Researcher: The target is a cyclophilin-like fold protein from an uncultured Bartonella sp., possibly one domain of it.

Target sequence: MSAQTPSKDRQQNTITVVFLDDNKTCPIKLDDSKQARAFLKLLPLELSLSDFNGTEKIATLPKKLSLDEEPEGFEPKRGDVTYYIPWGNLAIFYKDFRYSEHLVHLGKLGDCMDNFPTGNNISIRIEAD

Starting minibinder: NDFDSDEEFDKILEKAKEKFGLEYHEFVIDHIQNEYGIPKFDVKALMRQMDGAKPEEMKEIMKEFAKENGIDYDTFKKDMKEFLEKLLQ

Predicted structure:
């Protein structure tokens, strides 16, 4: 039972999205990365997400994330929670998208993709545990 | 020939990205807004779609953007090539 050492930062890898229209909630499982920890430090956030490209919801973050190194690009998948460096915005994908540069993976949204309909703006609050 | 023009455009685009880094995005957004009067949100969507796209994908993205905004694609591509060439001087 020695795994109960008091280390709070080792287990902060799940945060909560609250959909402000109906108060439903959904978890985000954060990556174990410096970028995800930088995002965590901005919480709590209230964001008005706009539909973008028909593939994602976006909102500009109040501060740019502190990044240690330039990330490789990747190919986003439905449910990915990401950060786009050039505009300093959060991007939550509700459809797959092609390989993108300057896109930083932060985590994965849980089973709530029905709350991300194409075309709608949505208001959320993101909270640390 | 469209093939030769596409290859030349791609090379100029990559040089601009290399030289200016992330500022490249702002320069292109400002140019397109000023030249065509297209809302910044729509130009940002173009830039996001282009970022990391393969050459053949970039061509289709630019064609669709031009079509959606009532712009002749060949004119748009020529304008962008000339803008980037000037920027690199």

Modeller: All structures and binding effects here are model predictions, and experiments might show otherwise.

Researcher: Take R to E at position 48, in the binder's third helix. The arginine packs against target F52, Y84, W87, F93 and F97 and forms a salt bridge with E56. Should this mutant bind worse?

Modeller: Yes, it is predicted to be worse, with no reliable pose. Glutamate probably repels target E56 and puts an unpaired charge among aromatic rings.

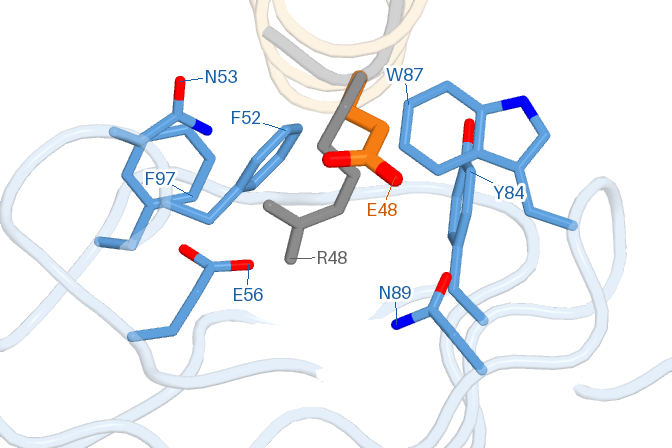
R to E at position 48, overlaid on the earlier pose near target F52, E56 and Y84, with the old side chain gray, the new one orange and target residues blue. The close-ups each come from a single predicted structure, whose polar contacts are dashed; some don't hold up in repeat predictions, and the text doesn't count them.

Researcher: Does G to S at position 52 improve binding? This binder loop glycine only grazes target Y99 and E101.

Modeller: No, predicted binding declines, and the binder's placement becomes uncertain. The loop may need glycine's small size or unusual backbone angles.

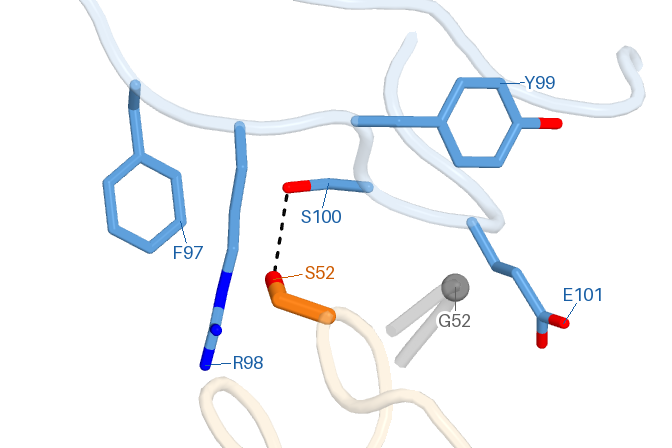
G to S at position 52, beside target F97 through E101.

Researcher: Is G to N at position 52 worth it, at that same lightly touching glycine?

Modeller: Probably not; binding is predicted to fall, again without a dependable pose. Asparagine can often adopt glycine-like backbone angles, so lack of room may be the problem.

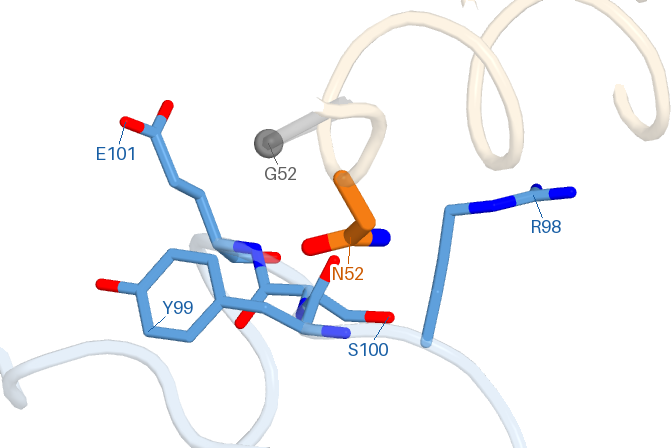
G to N at position 52, overlaid on the earlier pose beside target R98 through E101.

Researcher: Would F to H at position 41 weaken binding? That phenylalanine, in the third helix, rests on target F52.

Modeller: No, it should be about the same. Histidine also rests on F52, so another flat ring apparently serves. The starting sequence remains the working design.

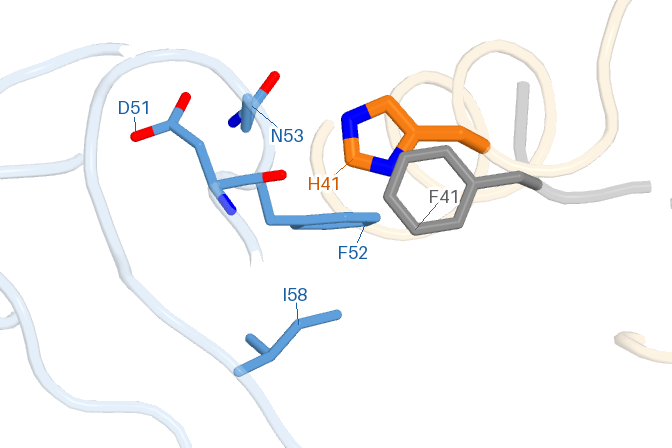
F to H at position 41, near target F52.

Researcher: Is A to V at position 45 an improvement? The alanine, one turn along, also touches target F52.

Modeller: Yes, predicted binding improves, and this becomes the working design. Valine reaches target N53 as well as F52, probably filling space that alanine leaves empty. Binder D51 also gains a backbone hydrogen bond to target R98.

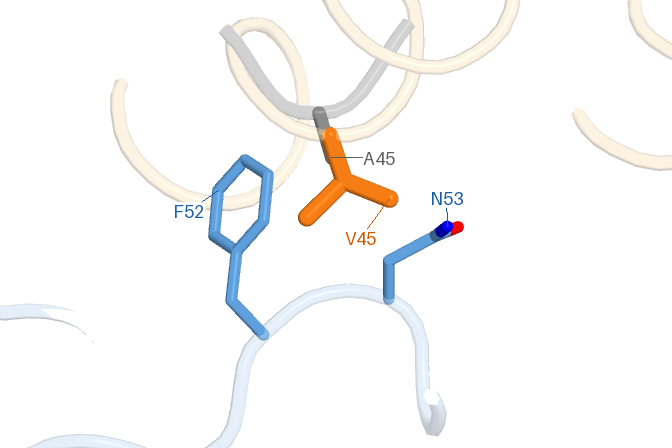
A to V at position 45, with target F52 and N53.

Researcher: What about Q to S at position 49? This third-helix glutamine packs against target N53 and hydrogen-bonds to it, and has a backbone hydrogen bond to R98.

Modeller: Binding is expected to fall, and no clear pose emerges. Serine is polar, but likely too short to reach N53.

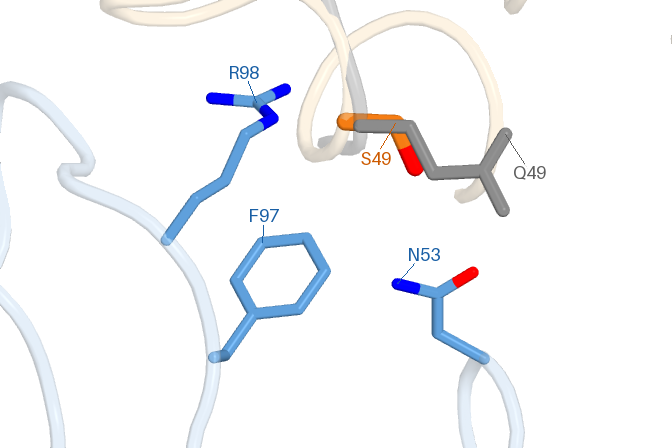
Q to S at position 49, near target N53, F97 and R98.

Researcher: Should A to M at position 53 bind worse? This binder loop alanine just brushes target R98.

Modeller: Yes, the prediction is worse. Methionine packs on R98 and binder L22 gains contact with target P86, but binder M47 leaves target W87, and binder R48 loses target F97 and a hydrogen bond to S100. The added bulk may shift the neighbouring helix.

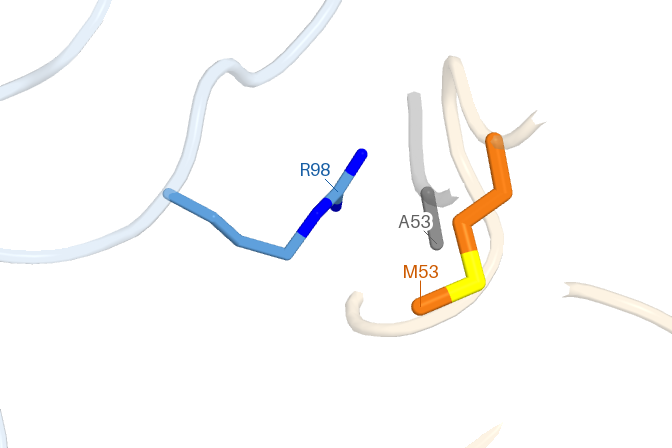
A to M at position 53, beside target R98.

Researcher: Does R to F at position 48 help? The arginine now lies against target F52, Y84, W87 and F97, with its salt bridge to E56 and a hydrogen bond to S100.

Modeller: Yes, modelled binding improves, and the working design takes this change. Phenylalanine packs against target F52, N53, E56, Y84, F93 and F97. A rigid, nonpolar ring seems to suit this aromatic pocket well enough to outweigh the lost polar bonds.

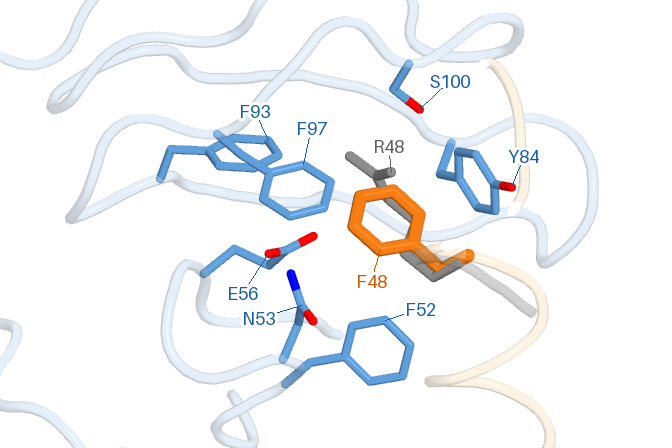
R to F at position 48, among target F52, E56, Y84, F93 and F97.

Researcher: Is it worth combining Q to L at position 49 with E to R at position 57? The glutamine bonds to target N53 and R98; the glutamate, in the fourth helix, hardly touches R98.

Modeller: Probably not; a large drop is predicted. Leucine packs on target F97 and keeps the backbone bond to R98, but cannot hydrogen-bond to N53. The arginine finds no lasting contact. Binder K44 also loses target F52, and binder D51 its packing on target H102. The missing N53 bond is a plausible cause, though either change could contribute.

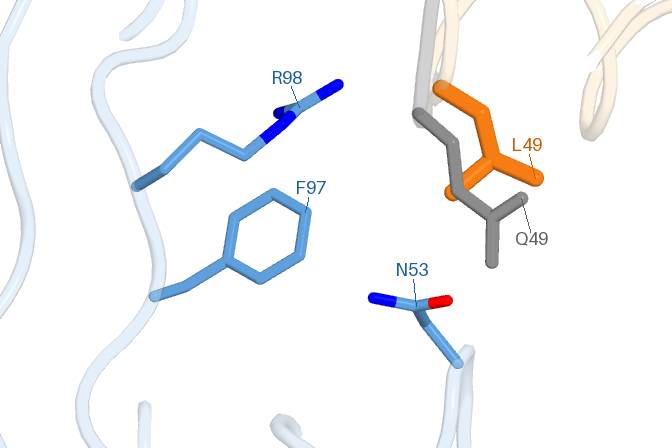
Q to L at position 49, near target N53, F97 and R98.

Researcher: Would K to M at position 44 with F to R at position 48 be worse? The lysine lies on target F52 and W87, and the phenylalanine occupies the aromatic pocket.

Modeller: Yes, predicted binding is below the working design's. Methionine keeps the lysine's contacts. Arginine restores the bonds to target E56 and S100 but misses N53 and F93, and binder D51 stops packing on target H102. This fits the earlier preference for phenylalanine, although methionine's own effect is unresolved.

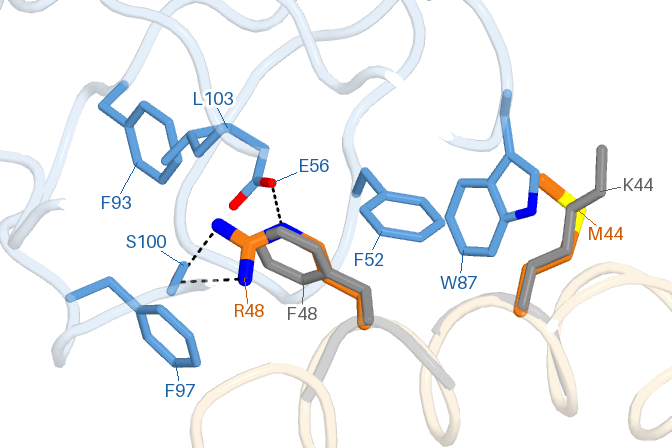
K to M at position 44 and F to R at position 48, near target F52, E56 and W87.

Researcher: Does Q to M at position 49 improve on the glutamine, with its bonds to target N53 and R98?

Modeller: No, computed binding declines. The backbone bond to R98 survives, but the N53 bond goes, and target W87 trades contact with binder H25 for binder F48. Methionine has similar reach, so with serine and leucine this suggests the site needs both length and a polar tip.

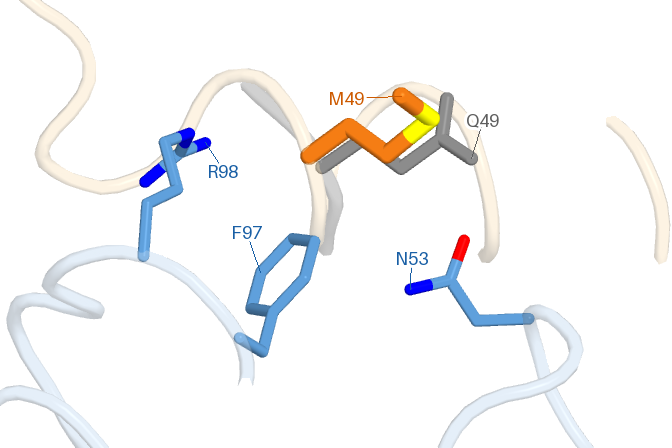
Q to M at position 49, near target N53, F97 and R98.

Researcher: Is G to A at position 52 worthwhile? The glycine now skims target R98, Y99 and E101.

Modeller: Probably not; predicted binding falls sharply. Alanine packs on target F97, R98 and S100, but binder F48 loses target F93, binder Q49 its backbone bond to R98, and binder D51 its hydrogen bond to H102. Even a methyl group appears to push the neighbours off their partners.

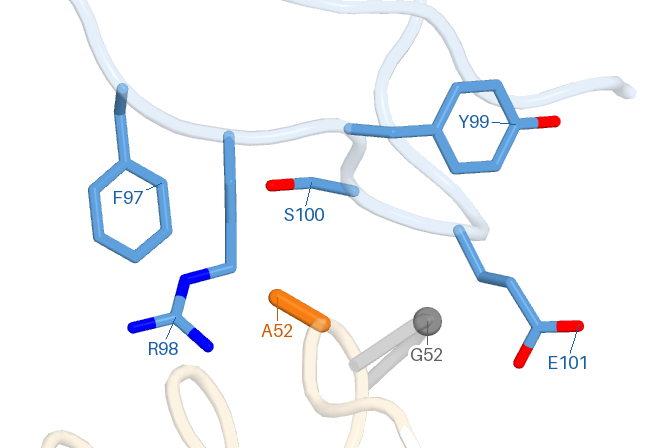
G to A at position 52, beside target F97 through E101.

Researcher: Should D to E at position 51 with A to V at position 53 bind worse? The binder's loop aspartate hydrogen-bonds to target Y84 and H102 and packs on H102, close to the like-charged E101. The alanine brushes target R98.

Modeller: Yes, far worse in the prediction. Glutamate keeps those hydrogen bonds, adds a backbone bond to R98 and packs on E101, while valine packs on R98. Contacts shift elsewhere, with binder F48 gaining target W87 but losing F93. Charge repulsion or a crowded loop could be responsible; the two changes cannot be separated.

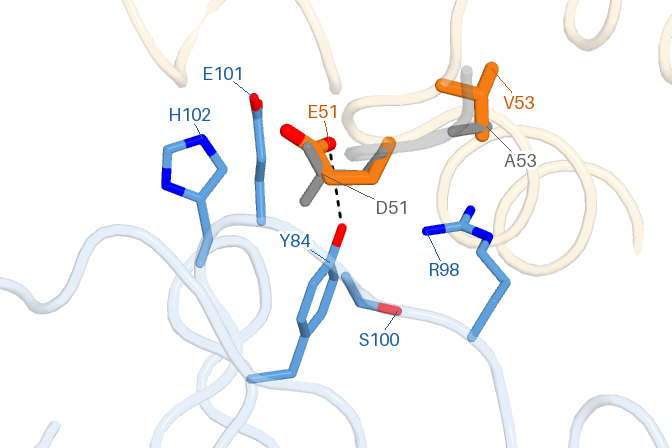
D to E at position 51 and A to V at position 53, near target Y84, R98, E101 and H102.

Researcher: Do D to T at position 51 and G to E at position 52 help together? The aspartate bonds to target Y84 and H102, and the glycine skims R98, Y99 and E101.

Modeller: No, expected binding drops steeply, with no trustworthy pose. Losing glycine fits the earlier declines, and glutamate may also repel target E101. Threonine's share is unknown.

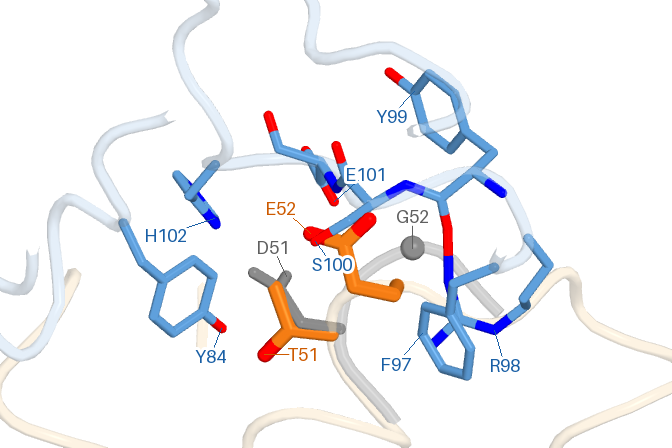
D to T at position 51 and G to E at position 52, overlaid on the earlier pose near target Y84, E101 and H102.

Researcher: How about K to P at position 44 with F to M at position 48? The lysine rests on target F52 and W87, and the phenylalanine sits in the pocket.

Modeller: A large loss is predicted, and the pose is uncertain. Proline could disrupt the third helix, and methionine gives up the ring in the pocket. Either or both may matter.

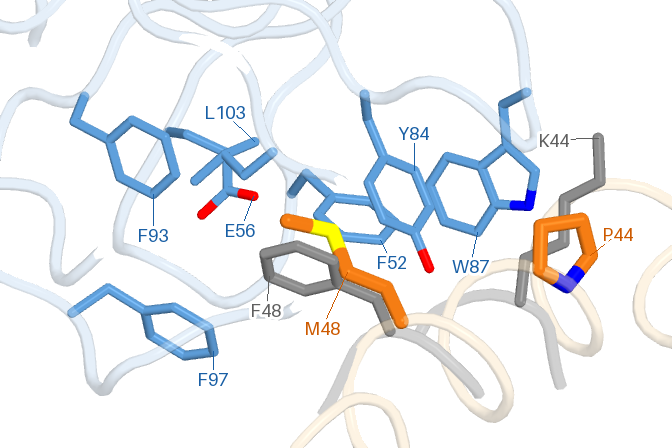
K to P at position 44 and F to M at position 48, near target F52, Y84 and W87.

Researcher: Would L to Y at position 22 be worse? This leucine, in the second helix, touches target P86.

Modeller: No, it is predicted to match the working design, which stays unchanged. Tyrosine packs on target I85, P86 and H102 and hydrogen-bonds to E70. Target W87 loses binder H25 and gains binder F48, so gains and losses may cancel.

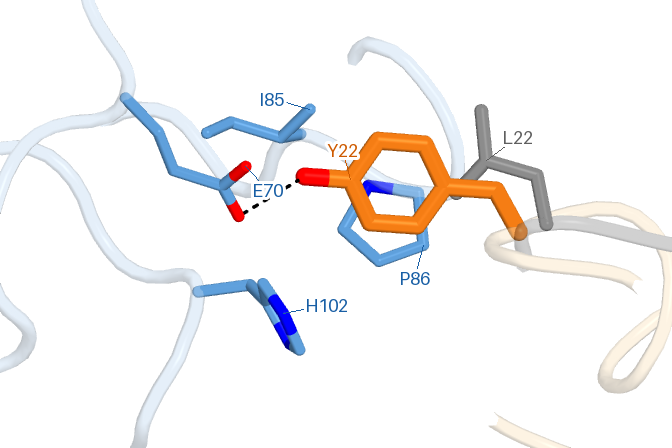
L to Y at position 22, with target E70, I85, P86 and H102.

Researcher: Do E to K at position 26 and I to K at position 29 improve binding? Both are in the second helix, where the glutamate has no stable target contact and the isoleucine touches target W87.

Modeller: Yes, predicted binding improves, and both join the working design. Binder K29 still packs on W87, and lysine can suit a tryptophan ring through its carbon chain and positive charge. Binder K44 gains a backbone hydrogen bond to W87, and binder D51 packs on target Y84. Yet binder K26 sits near the like-charged target K64, so the contacts explain the gain only partly, and neither change can be credited alone.

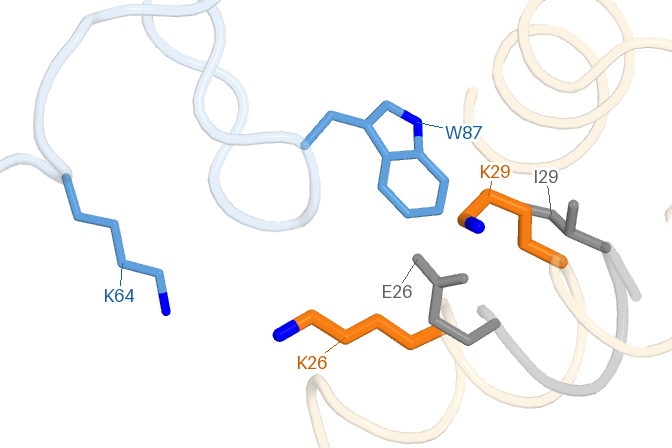
E to K at position 26 and I to K at position 29, with target K64 and W87.

Researcher: Is P to S at position 39 worth it? This binder loop proline makes no consistent contact with the target.

Modeller: Not for binding; no change is expected, and the proline stays. Serine makes no consistent contact either, which likely explains the tolerance.

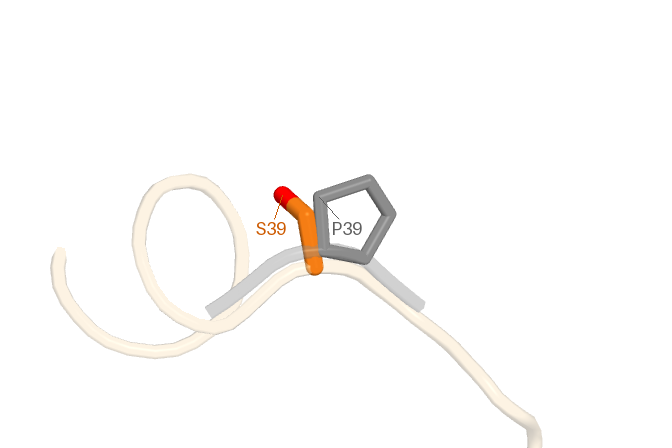
P to S at position 39, with no target residue close enough to draw.

Researcher: Should F to Y at position 41 with D to T at position 51 bind worse? The phenylalanine packs on target S50 and F52. The aspartate packs against and hydrogen-bonds to target Y84 and H102, and pairs backbones with E101.

Modeller: Yes, much worse by prediction. Tyrosine stays on F52 and hydrogen-bonds to the backbone of the target's own D51. Threonine keeps the Y84 bond and touches E101, but loses H102 and the backbone pairing. Those losses are a likely cause, though neither change is isolated.

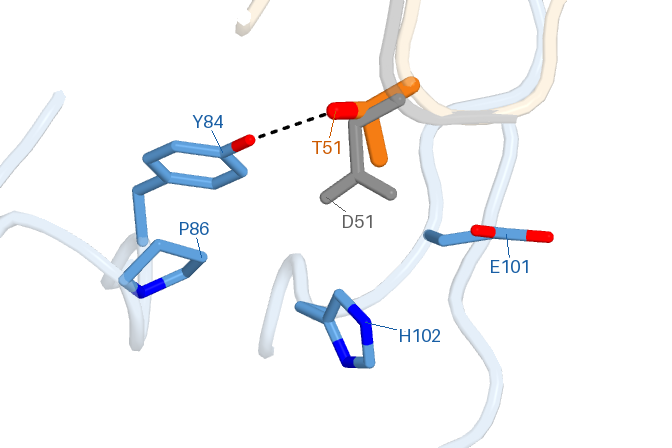
D to T at position 51, near target Y84, E101 and H102.

Researcher: Which design comes out best overall?

Modeller: The one with E to K at position 26, I to K at position 29, A to V at position 45 and R to F at position 48. It is predicted to bind far better than the start, with a confidently modelled interface.

Final sequence: NDFDSDEEFDKILEKAKEKFGLEYHKFVKDHIQNEYGIPKFDVKVLMFQMDGAKPEEMKEIMKEFAKENGIDYDTFKKDMKEFLEKLLQ

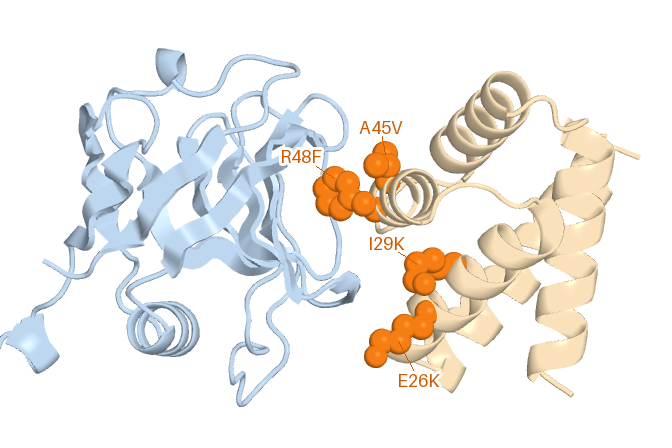
The final complex, with the target pale blue, the binder pale orange and the changed side chains as orange spheres.

Researcher: What does this target want from a binder?

Modeller: The predictions favor a helix covering its aromatic patch. Binder F48 fills the pocket among target F52, Y84, F93 and F97, and V45 adds compact packing on target F52 and N53. Binder position 41 accepts phenylalanine or histidine, and position 49 favors glutamine, long and polar enough to bond to target N53.

In the following loop, they favor glycine at 52, a small residue at 53 and probably aspartate at 51 for target Y84, E101 and H102, although position 51 never changes alone. Binder L22, H25, K29, K44 and M47 cover the target's I85 to W87 stretch, with the lysines at 26 and 29 favored as a pair.

The predictions argue against a negative charge at binder position 48, short or nonpolar side chains at 49, added bulk at 52 or 53, and probably proline within the third helix.